# Reshaping an antibody interface around a peptidase tryptophan

A loop tryptophan is the landmark of this site on a peptidase S24/S26A/S26B/S26C domain-containing protein from Bacillota. The binder is an antibody Fv whose heavy chain meets that bulky ring.

Target sequence: MTPSIIQAVAEALGVQAKDISGSLTTVDNGGYIPDGVPLIGTICAGEGLLAQQNIEDYVQYPFINKSQPDFALRVIGDSMSEVGIEDGDIVYMRSASWADYNGQIVAAIINDQEDGTLKRLKWTEGSPLMQLQPENKNYSTMELNPGEFKVCGVYMGHFKPVKDLM

Starting design: VH: QVQLVQSGAEVKKPGSSVKVSCKASGGTSDNYIIHWVRQAPGQGLEYLGYIFPIIKYTNYNEKFKGRVTITADKSTSTAYMELSSLRSEDTAVYYCARDDISILPNYLAYWGQGTMVTVSS VL: DVVMTQSPLSLPVTLGQPASISCRSSQSLLSQNGNTRLYWFQQRPGQSPRRLIYKLSNRDSGVPDRFSGSGSGTDFTLKISRVEAEDVGVYYCMQYSQWPYTFGQGTKLEIK

Structure prediction before any mutation:
């Protein structure tokens, strides 16, 4: 749900926008809409990550008194499995244009590819190449010039939805 | 519409230094790379190096190692290239070019007007 | 360093006729993600270089569709299907596959 829609819903229901977007403790006058972190289906190069057509659902971030993620992604595949991020997991992201530190897990779009990726972003002094490193030995590190990819966010944790145990 | 405006032409004596500025305007982001390229009269293009300010990273062509210094001032959106121990063969037009790496595709899309540096005794 | 070799170095062309510029690299410019790390630039007389083509064959914004890039491996071609007066200038290929980045010698296109 976009910020402008949240504001319109809050006004229609007679509550403040923070009561819809940021808390489940809202006292309603006939209904309320629990707020959450927008779950984005696909990282796209053409439109913003939070465009309405890109939001599949909303998920909760359990640390109410901490800085909130800007969006979440559903993990497809196993390229990060060796650090416990598995296919089907939900990862929380803060919007960012670059990593805060060398080796941070980022969400990135590689130039002229339509799909995003979740990798460690590394760089080595004296080399112009940046590394997008998987956390799975079955996958190779990509070496890219800085203008060949776009960082969309930095990793803030993940959770594992319940899997079928059949 | 990023515009890059470089400092004016300079005449220098051998052994001295020159510092060329490159100021960006027009809604630029903080996530960018500034490249420096030169062109001697009647000659082709030659790459000097670049700066990636957000991670405080510079890379230089080995040919100019020890003589070239590239810096950036994010508060003024200005990059600088300083070339020391000038020789007559350093006479050239010096260009800056900018990549905004928050936007794809973005490869050397914006160029400054060039700065003529003449080294003569 | 990766050596970029252009031919011809001088290219006189009759207005309205096609032009073709060759560029060869001393090493493959193919990246791990399948993209070829090659630019083409145009430098009109008295002007700064202007990017025409990125990643081998993609035209930059505002570049007329009479310009096209192609190639594979280490052999690359810039074509102009019908040369116009405004196309006069020097054309450079550039590789960004290995440091330091390097340019071809340039091809001067002139109208006969």
């Amino acid at each position: 749900m976009t910020p402008s829609i949240i504001q319109a819903v809050a006004e229609a229901l007679g509550v403040q926008a923070k009561d819809i977007s940021g808390s489940l403790t809202t006292v309603d006058n006939g209904g309320y809409i629990p707020d959450g972190v927008p779950l984005i289906g696909t990282i796209c190069a053409g439109e913003g990550l939070l465009a309405q057509q890109n939001i599949e659902d909303y998920v909760q971030y359990p640390f109410i008194n901490k800085s909130q993620p800007d969006f979440a992604l559903r993990v497809i595949g196993d390229s990060m499995s060796e650090v416990g991020i598995e296919d089907g997991d939900i990862v929380y992201m803060r919007s960012a244009s670059w990593a805060d530190y060398n080796g941070q897990i980022v969400a990135a779009i590689i130039n002229d590819q339509e799909d995003g990726t979740l990798k460690r972003l590394k760089w080595t002094e004296g080399s112009p190449l940046m590394q997008l490193q998987p956390e799975n030995k079955n996958y190779s590190t990509m070496e890219l010039n800085p203008g060949e990819f776009k960082v969309c966010g930095v990793y803030m944790g993940h959770f594992k939805p319940v899997k079928d145990l059949m | 519409q990023v515009q890059l405006v470089q400092s004016g032409a300079e005449v220098k004596k051998p052994g001295s230094s020159v510092k060329v500025s490159c100021k960006a305007s027009g809604g630029t982001s903080d996530n960018y790379i500034i490249h420096w390229v030169r062109q001697a009269p009647g000659q082709g293009l030659e790459y000097l190096g670049y700066i990636f300010p957000i991670i405080k990273y510079t890379n230089y062509n080995e040919k100019f190692k020890g003589r070239v210094t590239i810096t950036a001032d994010k508060s003024t959106s200005t990059a600088y290239m300083e070339l020391s121990s000038l020789r007559s063969e350093d006479t050239a037009v010096y260009y800056c070019a900018r990549d905004d790496i928050s936007i794809l595709p973005n490869y050397l899309a914006y160029w400054g007007q060039g700065t003529m540096v003449t080294v003569s005794s | 360093d990766v050596v970029m070799t252009q031919s011809p170095l001088s290219l006189p062309v009759t207005l309205g006729q096609p032009a073709s510029i060759s560029c060869r690299s001393s090493q493959s410019l193919l990246s791990q993600n399948g993209n070829t790390r090659l630019y083409w630039f145009q430098q009109r007389p008295g002007q700064s270089p202007r990017r025409l083509i990125y990643k081998l064959s993609n035209r930059d914004s505002g570049v007329p569709d009479r310009f096209s890039g192609s190639g594979s491996g280490t052999d690359f071609t810039l074509k102009i299907s019908r040369v116009e007066a405004e196309d006069v200038g020097v054309y450079y290929c550039m590789q960004y596959s290995q440091w330091p980045y390097t340019f071809g010698q340039g091809t001067k296109l002139e109208i006969k």

All structures and outcomes here come from computation, not from laboratory measurement. Binder residues carry H: for the heavy chain or L: for the light chain, and target residues have no prefix. Numbering runs sequentially along each chain. Each trial is made on, and compared with, the best design so far, called the working design.

## 1. H:Lys56→Asp and L:Asn33→Ser

H:Lys56 in CDR-H2 has no lasting target contact, while L:Asn33 in CDR-L1 rests against Met142. The pair is predicted to be harmless but brings no gain, so it is not kept. The aspartate stays clear of the target and the serine only grazes Met142, suggesting that neither original side chain contributes much.

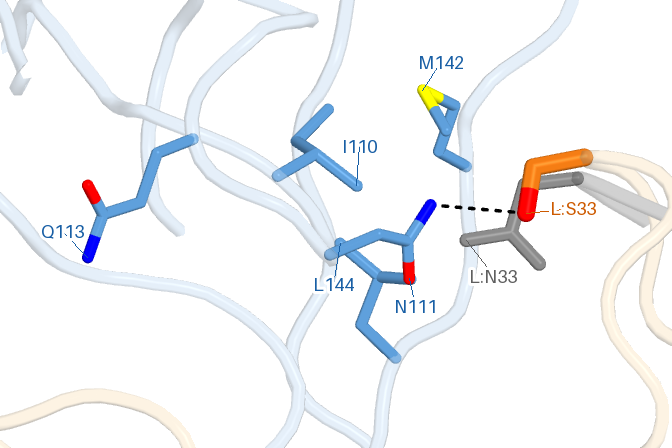
L:Asn33→Ser near Met142 and Leu144, with the old side chain gray, the new one orange and target residues blue. Dashes in these pictures mark polar contacts in a single prediction; the discussion ignores those that don't recur across predictions.

## 2. H:Ile55→Met, L:Tyr96→Ser and L:Tyr101→Thr

H:Ile55 in CDR-H2 contacts Trp123. Both CDR-L3 tyrosines hydrogen-bond to Asn145, L:Tyr96 through its backbone while also touching Glu148. Computed binding goes down sharply, and the set is dropped. No reliable bound arrangement emerges. Losing two aromatic rings may undermine CDR-L3, though the methionine could also be responsible.

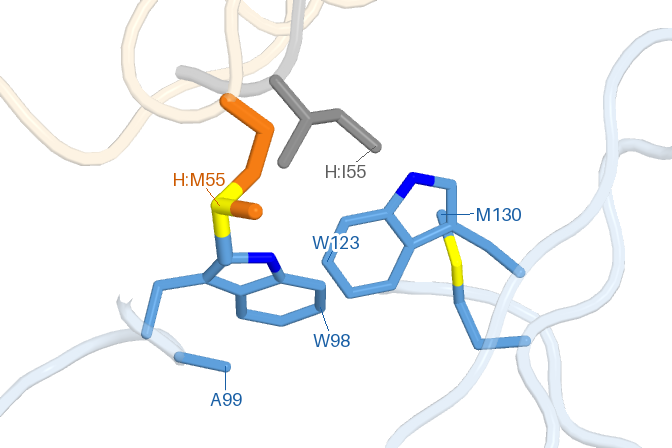
H:Ile55→Met beside Trp98, Trp123 and Met130.

## 3. H:Asn31→Arg, H:Tyr107→Glu and L:Arg37→Thr

H:Asn31 in CDR-H1 hydrogen-bonds to the Ser97 backbone, and H:Tyr107 in CDR-H3 covers Gly147. L:Arg37 in CDR-L1 bonds to the Glu143 backbone and forms a salt bridge with Glu148. The combination is predicted to be severely damaging and is discarded. The complex cannot be modelled with confidence, but removing a positive charge and adding a negative one plausibly suits this acidic stretch poorly.

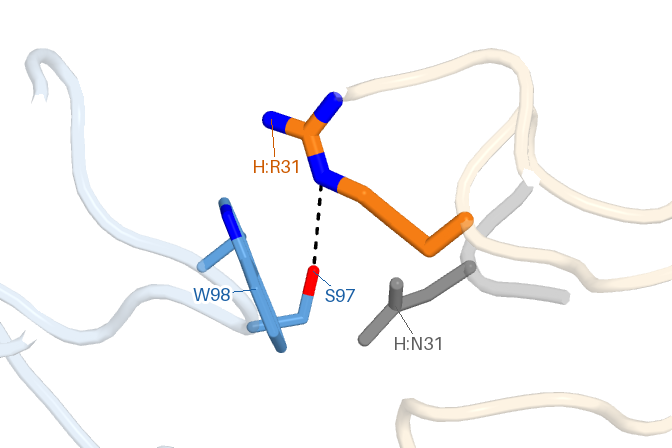
H:Asn31→Arg beside Ser97 and Trp98.

## 4. H:Ser102→Asp, L:Gln32→Ser and L:Tyr96→Leu

H:Ser102 in CDR-H3 brushes Ser97 and Lys150, L:Gln32 in CDR-L1 hydrogen-bonds to the Glu143 backbone, and L:Tyr96 contacts Asn145 and Glu148. The replacements are predicted to be tolerated without benefit, so the working design stays.

H:Asp102 gains a backbone hydrogen bond to Lys150, perhaps offsetting the bond lost at L:Ser32. L:Leu96 keeps its link to Asn145, since a backbone bond can survive a change of side chain.

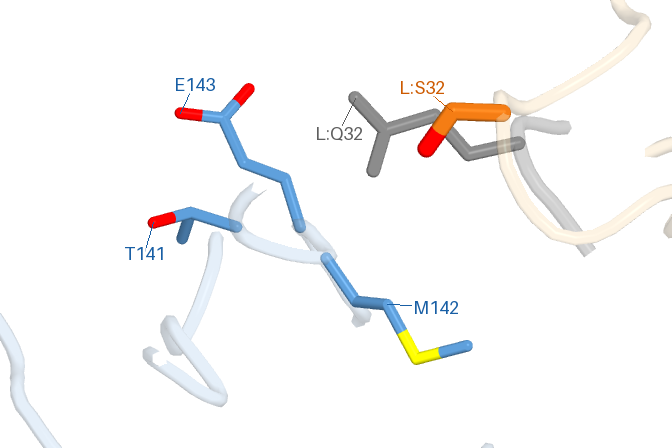
L:Gln32→Ser alongside Thr141, Met142 and Glu143.

## 5. H:Ile55→Asp and H:Asn106→Thr

H:Ile55 leans on Trp123, and H:Asn106 in CDR-H3 just reaches Gly147. This pair is predicted to impair binding greatly and is rejected. New contacts cannot be assigned. A likely cause is the cost of stripping water from a charged aspartate among hydrophobic residues, although the threonine is not tested separately.

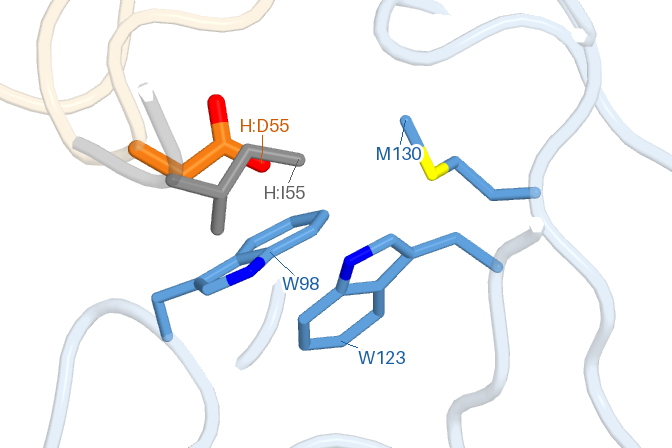
H:Ile55→Asp near Trp98, Trp123 and Met130.

## 6. H:Tyr50→Ala and H:Tyr57→Arg

In CDR-H2, H:Tyr50 touches Pro128, while H:Tyr57 lies against Glu125 and Ser127 and hydrogen-bonds to the backbones of Thr124 and Ser127. Computed binding is essentially unchanged, and neither replacement is retained. The alanine loses contact, but the arginine reaches Pro128 and keeps the Ser127 bond. This target loop apparently does not require either aromatic ring.

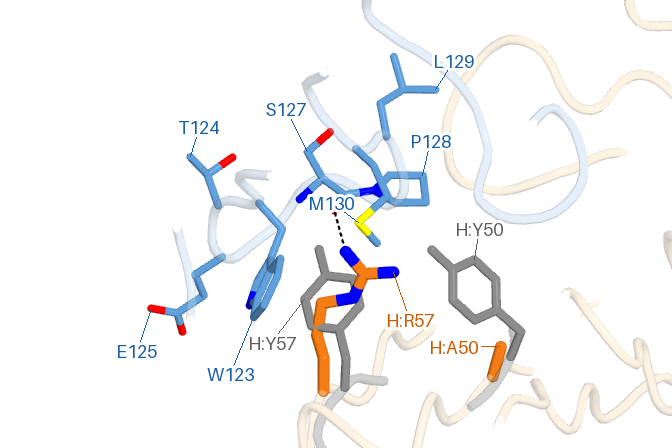
H:Tyr57→Arg and H:Tyr50→Ala near Thr124, Ser127 and Pro128.

## 7. L:Trp99→Met and L:Tyr101→Asn

In CDR-L3, L:Trp99 sits against Pro128 and L:Tyr101 hydrogen-bonds to Asn145. The change is predicted to be very harmful and is set aside, with no dependable model of the complex. Aromatic faces pair well with proline rings, and asparagine lacks tyrosine's reach, so either loss could matter.

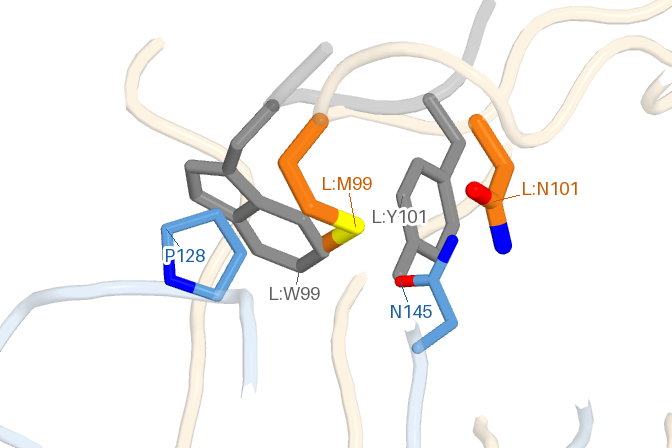
L:Trp99→Met and L:Tyr101→Asn with Pro128 and Asn145.

## 8. H:Ile101→Val, H:Asn106→Leu and L:Arg37→Asn

H:Ile101 in CDR-H3 meets Trp98, H:Asn106 skims Gly147, and L:Arg37 engages Glu143 and Glu148. Computed binding goes down steeply, leaving the working design in place. The variant's placement on the target is uncertain. As in trial 3, the arginine is removed, which implicates its salt bridge without isolating it.

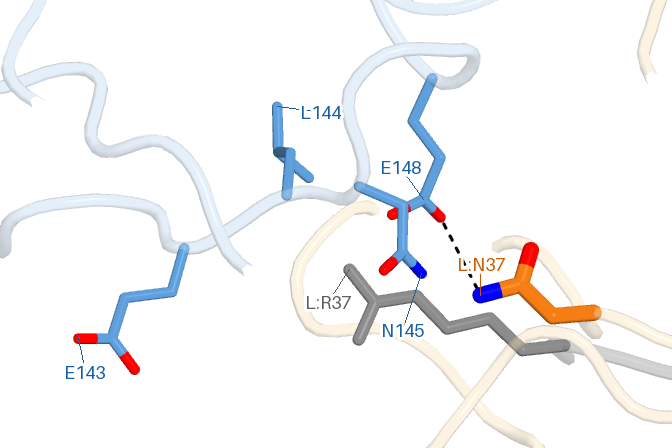
L:Arg37→Asn near Glu143, Asn145 and Glu148.

## 9. H:Ile55→Leu, L:Asn33→Leu and L:Tyr96→Thr

H:Ile55 touches Trp123, L:Asn33 touches Met142, and L:Tyr96 meets Asn145 and Glu148. Together the replacements are predicted to impair binding and are not adopted.

H:Leu55 adds contact with Trp98, and L:Leu33 shifts onto Ile110 and Leu144. L:Thr96 keeps its backbone bond but leaves Glu148. These contacts do not readily explain the decline, a reminder that extra hydrophobic contact need not help.

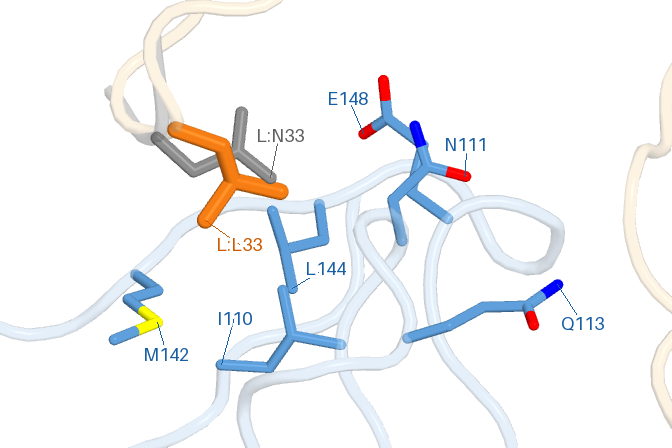
L:Asn33→Leu near Ile110, Met142 and Leu144.

## 10. H:Tyr57→Asn, H:Ser102→Asp and H:Tyr107→Val

H:Tyr57 bonds to the Thr124 and Ser127 backbones, H:Ser102 lightly touches Ser97 and Lys150, and H:Tyr107 covers Gly147. The set is predicted to be helpful and becomes the working design.

H:Asn57 preserves the Ser127 bond and H:Val107 still meets Gly147. Nearby, H:Ile55 gains contact with Met130 and H:Asn106 closes on Gly147. Smaller side chains may let the loops settle closer, and H:Asp102, though scarcely touching, may complement the charge of Lys150. No replacement can take sole credit.

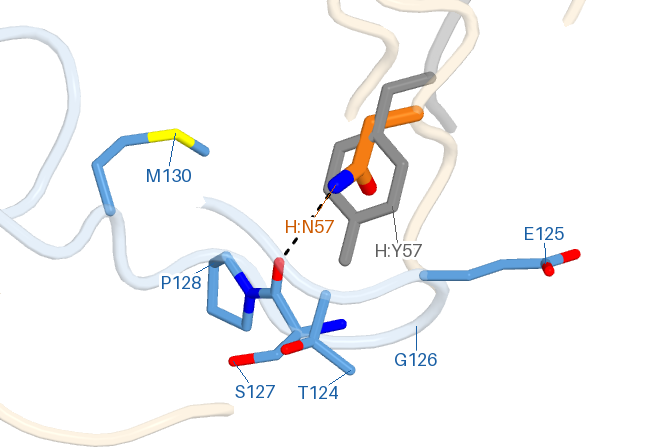
H:Tyr57→Asn beside Thr124, Gly126 and Ser127.

## 11. L:Asn33→Met and L:Asn35→Ser

In the new working design, L:Asn33 only grazes Ile110, Asn111, Met142 and Leu144, while its CDR-L1 neighbor L:Asn35 hydrogen-bonds to Asn111. Computed binding holds level, so the pair is not carried forward. The methionine settles against Ile110 and Leu144, but the serine loses the bond, and the effects may cancel.

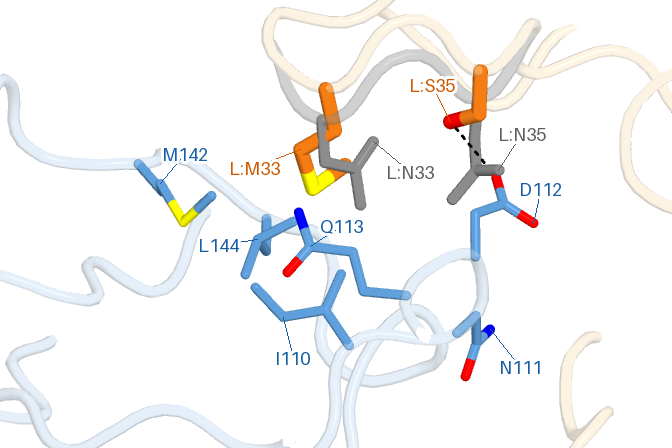
L:Asn33→Met and L:Asn35→Ser near Ile110, Asn111 and Leu144.

## 12. L:Gln32→Ser, L:Tyr96→Leu and L:Trp99→Tyr

L:Gln32 now bonds to the Thr141 and Glu143 backbones, L:Tyr96 engages Asn145, and L:Trp99 rests on Pro128. This combination is predicted to be strongly damaging and is dropped.

The serine loses its bonds, the leucine keeps the backbone link, and the tyrosine still touches Pro128. The first two replacements appear without net harm in trial 4, so suspicion falls on losing the broad tryptophan ring. However, the glutamine may matter more in this background.

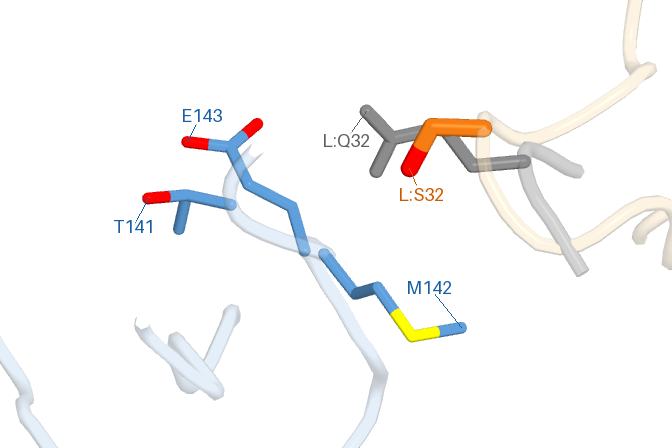
L:Gln32→Ser opposite Thr141, Met142 and Glu143.

## 13. H:Ile54→Leu, H:Leu104→Ile and L:Tyr96→Leu

H:Ile54 in CDR-H2 contacts Trp98, H:Leu104 in CDR-H3 lies against Phe149 and Lys150, and L:Tyr96 engages Asn145. Computed binding goes up, and all three replacements enter the working design.

H:Leu54 stays on Trp98, H:Ile104 adds Asp112, and L:Leu96 retains its backbone bond. H:Tyr50 gains a hydrogen bond to the Ser127 backbone, as do H:Asn57 and H:Asn59 to that of Gly126, while H:Asn31 and H:Phe52 lose some packing. Altered side-chain branching may seat the heavy chain better, though the individual effects are unresolved.

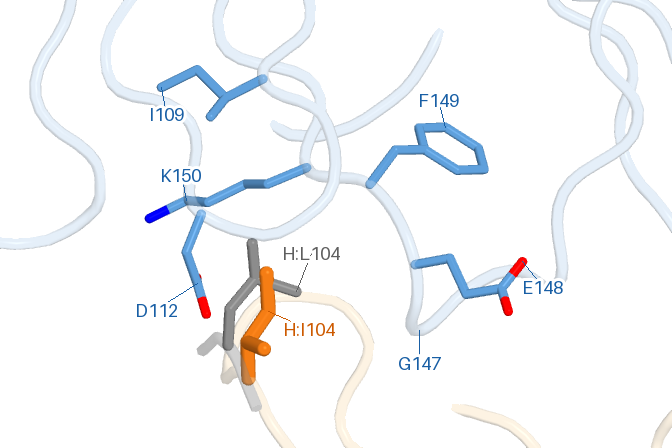
H:Leu104→Ile near Asp112, Phe149 and Lys150.

## 14. H:Ile55→Phe and H:Asp102→Gln

H:Ile55 now nestles among Trp98, Trp123 and Met130, while H:Asp102 sits at the fringe of Ser97 and Lys150. The pair is predicted to be highly harmful and is rejected. No trustworthy bound structure results. Phenylalanine may be too bulky for this space, and losing the negative charge near Lys150 may contribute.

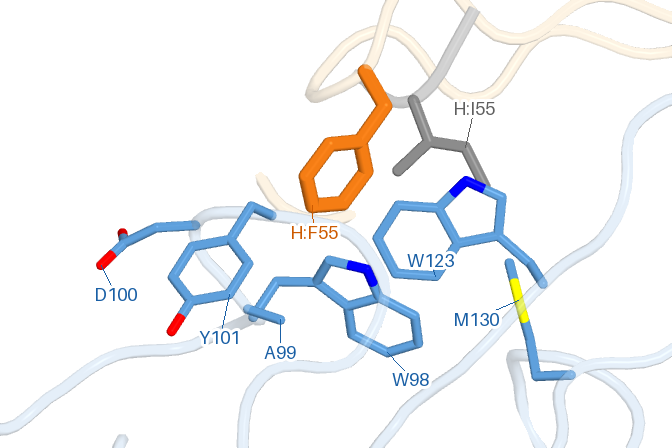
H:Ile55→Phe beside Trp98, Trp123 and Met130.

## 15. H:Thr58→Lys and H:Pro105→Asn

H:Thr58 in CDR-H2 brushes Gly126, and H:Pro105 in CDR-H3 has no persistent target contact. The replacements are predicted to improve binding, and both are kept.

H:Lys58 remains peripheral, but H:Asn105 forms a backbone-to-backbone hydrogen bond with Gly147, and H:Ile104 adds contact with Asn111. Proline restricts the backbone and lacks an amide hydrogen, so replacing it plausibly permits the new bond. A contribution from the lysine cannot be excluded.

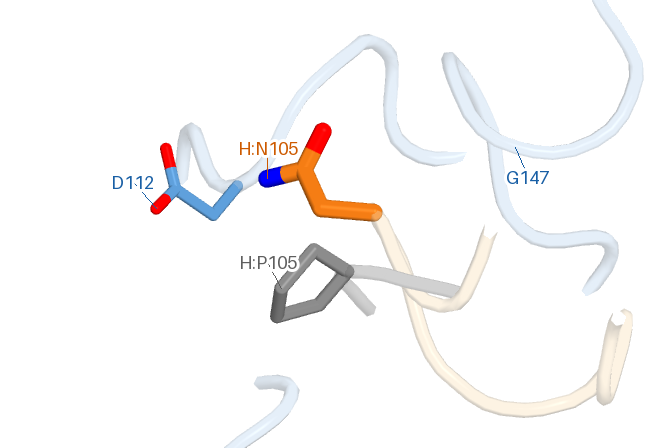
H:Pro105→Asn with Asp112 and Gly147.

## What the predictions favor

The design from trial 15 is the best overall, with a confidently modelled interface and far better computed binding than the start. It carries H:Ile54→Leu, H:Tyr57→Asn, H:Thr58→Lys, H:Ser102→Asp, H:Leu104→Ile, H:Pro105→Asn, H:Tyr107→Val and L:Tyr96→Leu.

Final design: VH: QVQLVQSGAEVKKPGSSVKVSCKASGGTSDNYIIHWVRQAPGQGLEYLGYIFPLIKNKNYNEKFKGRVTITADKSTSTAYMELSSLRSEDTAVYYCARDDIDIINNVLAYWGQGTMVTVSS VL: DVVMTQSPLSLPVTLGQPASISCRSSQSLLSQNGNTRLYWFQQRPGQSPRRLIYKLSNRDSGVPDRFSGSGSGTDFTLKISRVEAEDVGVYYCMQLSQWPYTFGQGTKLEIK

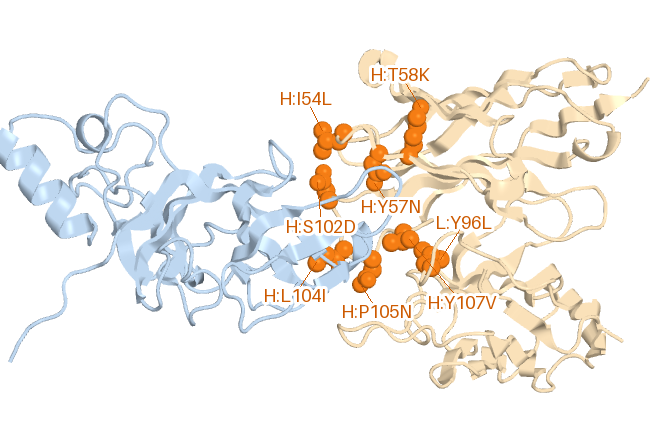
The whole final complex, with the target pale blue, the binder pale orange and side chains that differ from the start as orange spheres.

Around Trp98, the predictions favor a hydrophobic cluster of H:Phe52, H:Leu54, H:Ile55 and H:Ile101. Shape seems to count as well as hydrophobicity: every set that replaces H:Ile55, whether with methionine, aspartate, leucine or phenylalanine, lowers computed binding.

The target's exposed backbone suits polar partners, with H:Tyr50, H:Asn57 and H:Asn59 along Gly126 and Ser127. In CDR-H3, the favored combination places aliphatic H:Ile104 against Phe149 and Lys150 and leaves the backbone at H:105 free to bond with Gly147.

On the light chain, the predictions favor positive L:Arg37 opposite Glu148, the large ring of L:Trp99 on Pro128, and L:Tyr101 reaching Asn145. Positions L:33 and L:96 allow some variation. Because the replacements come in groups, these assignments remain inferences, but they argue against charge or extra bulk at H:55, against removing the charge at L:37, and against shrinking the aromatic residues at L:99 and L:101.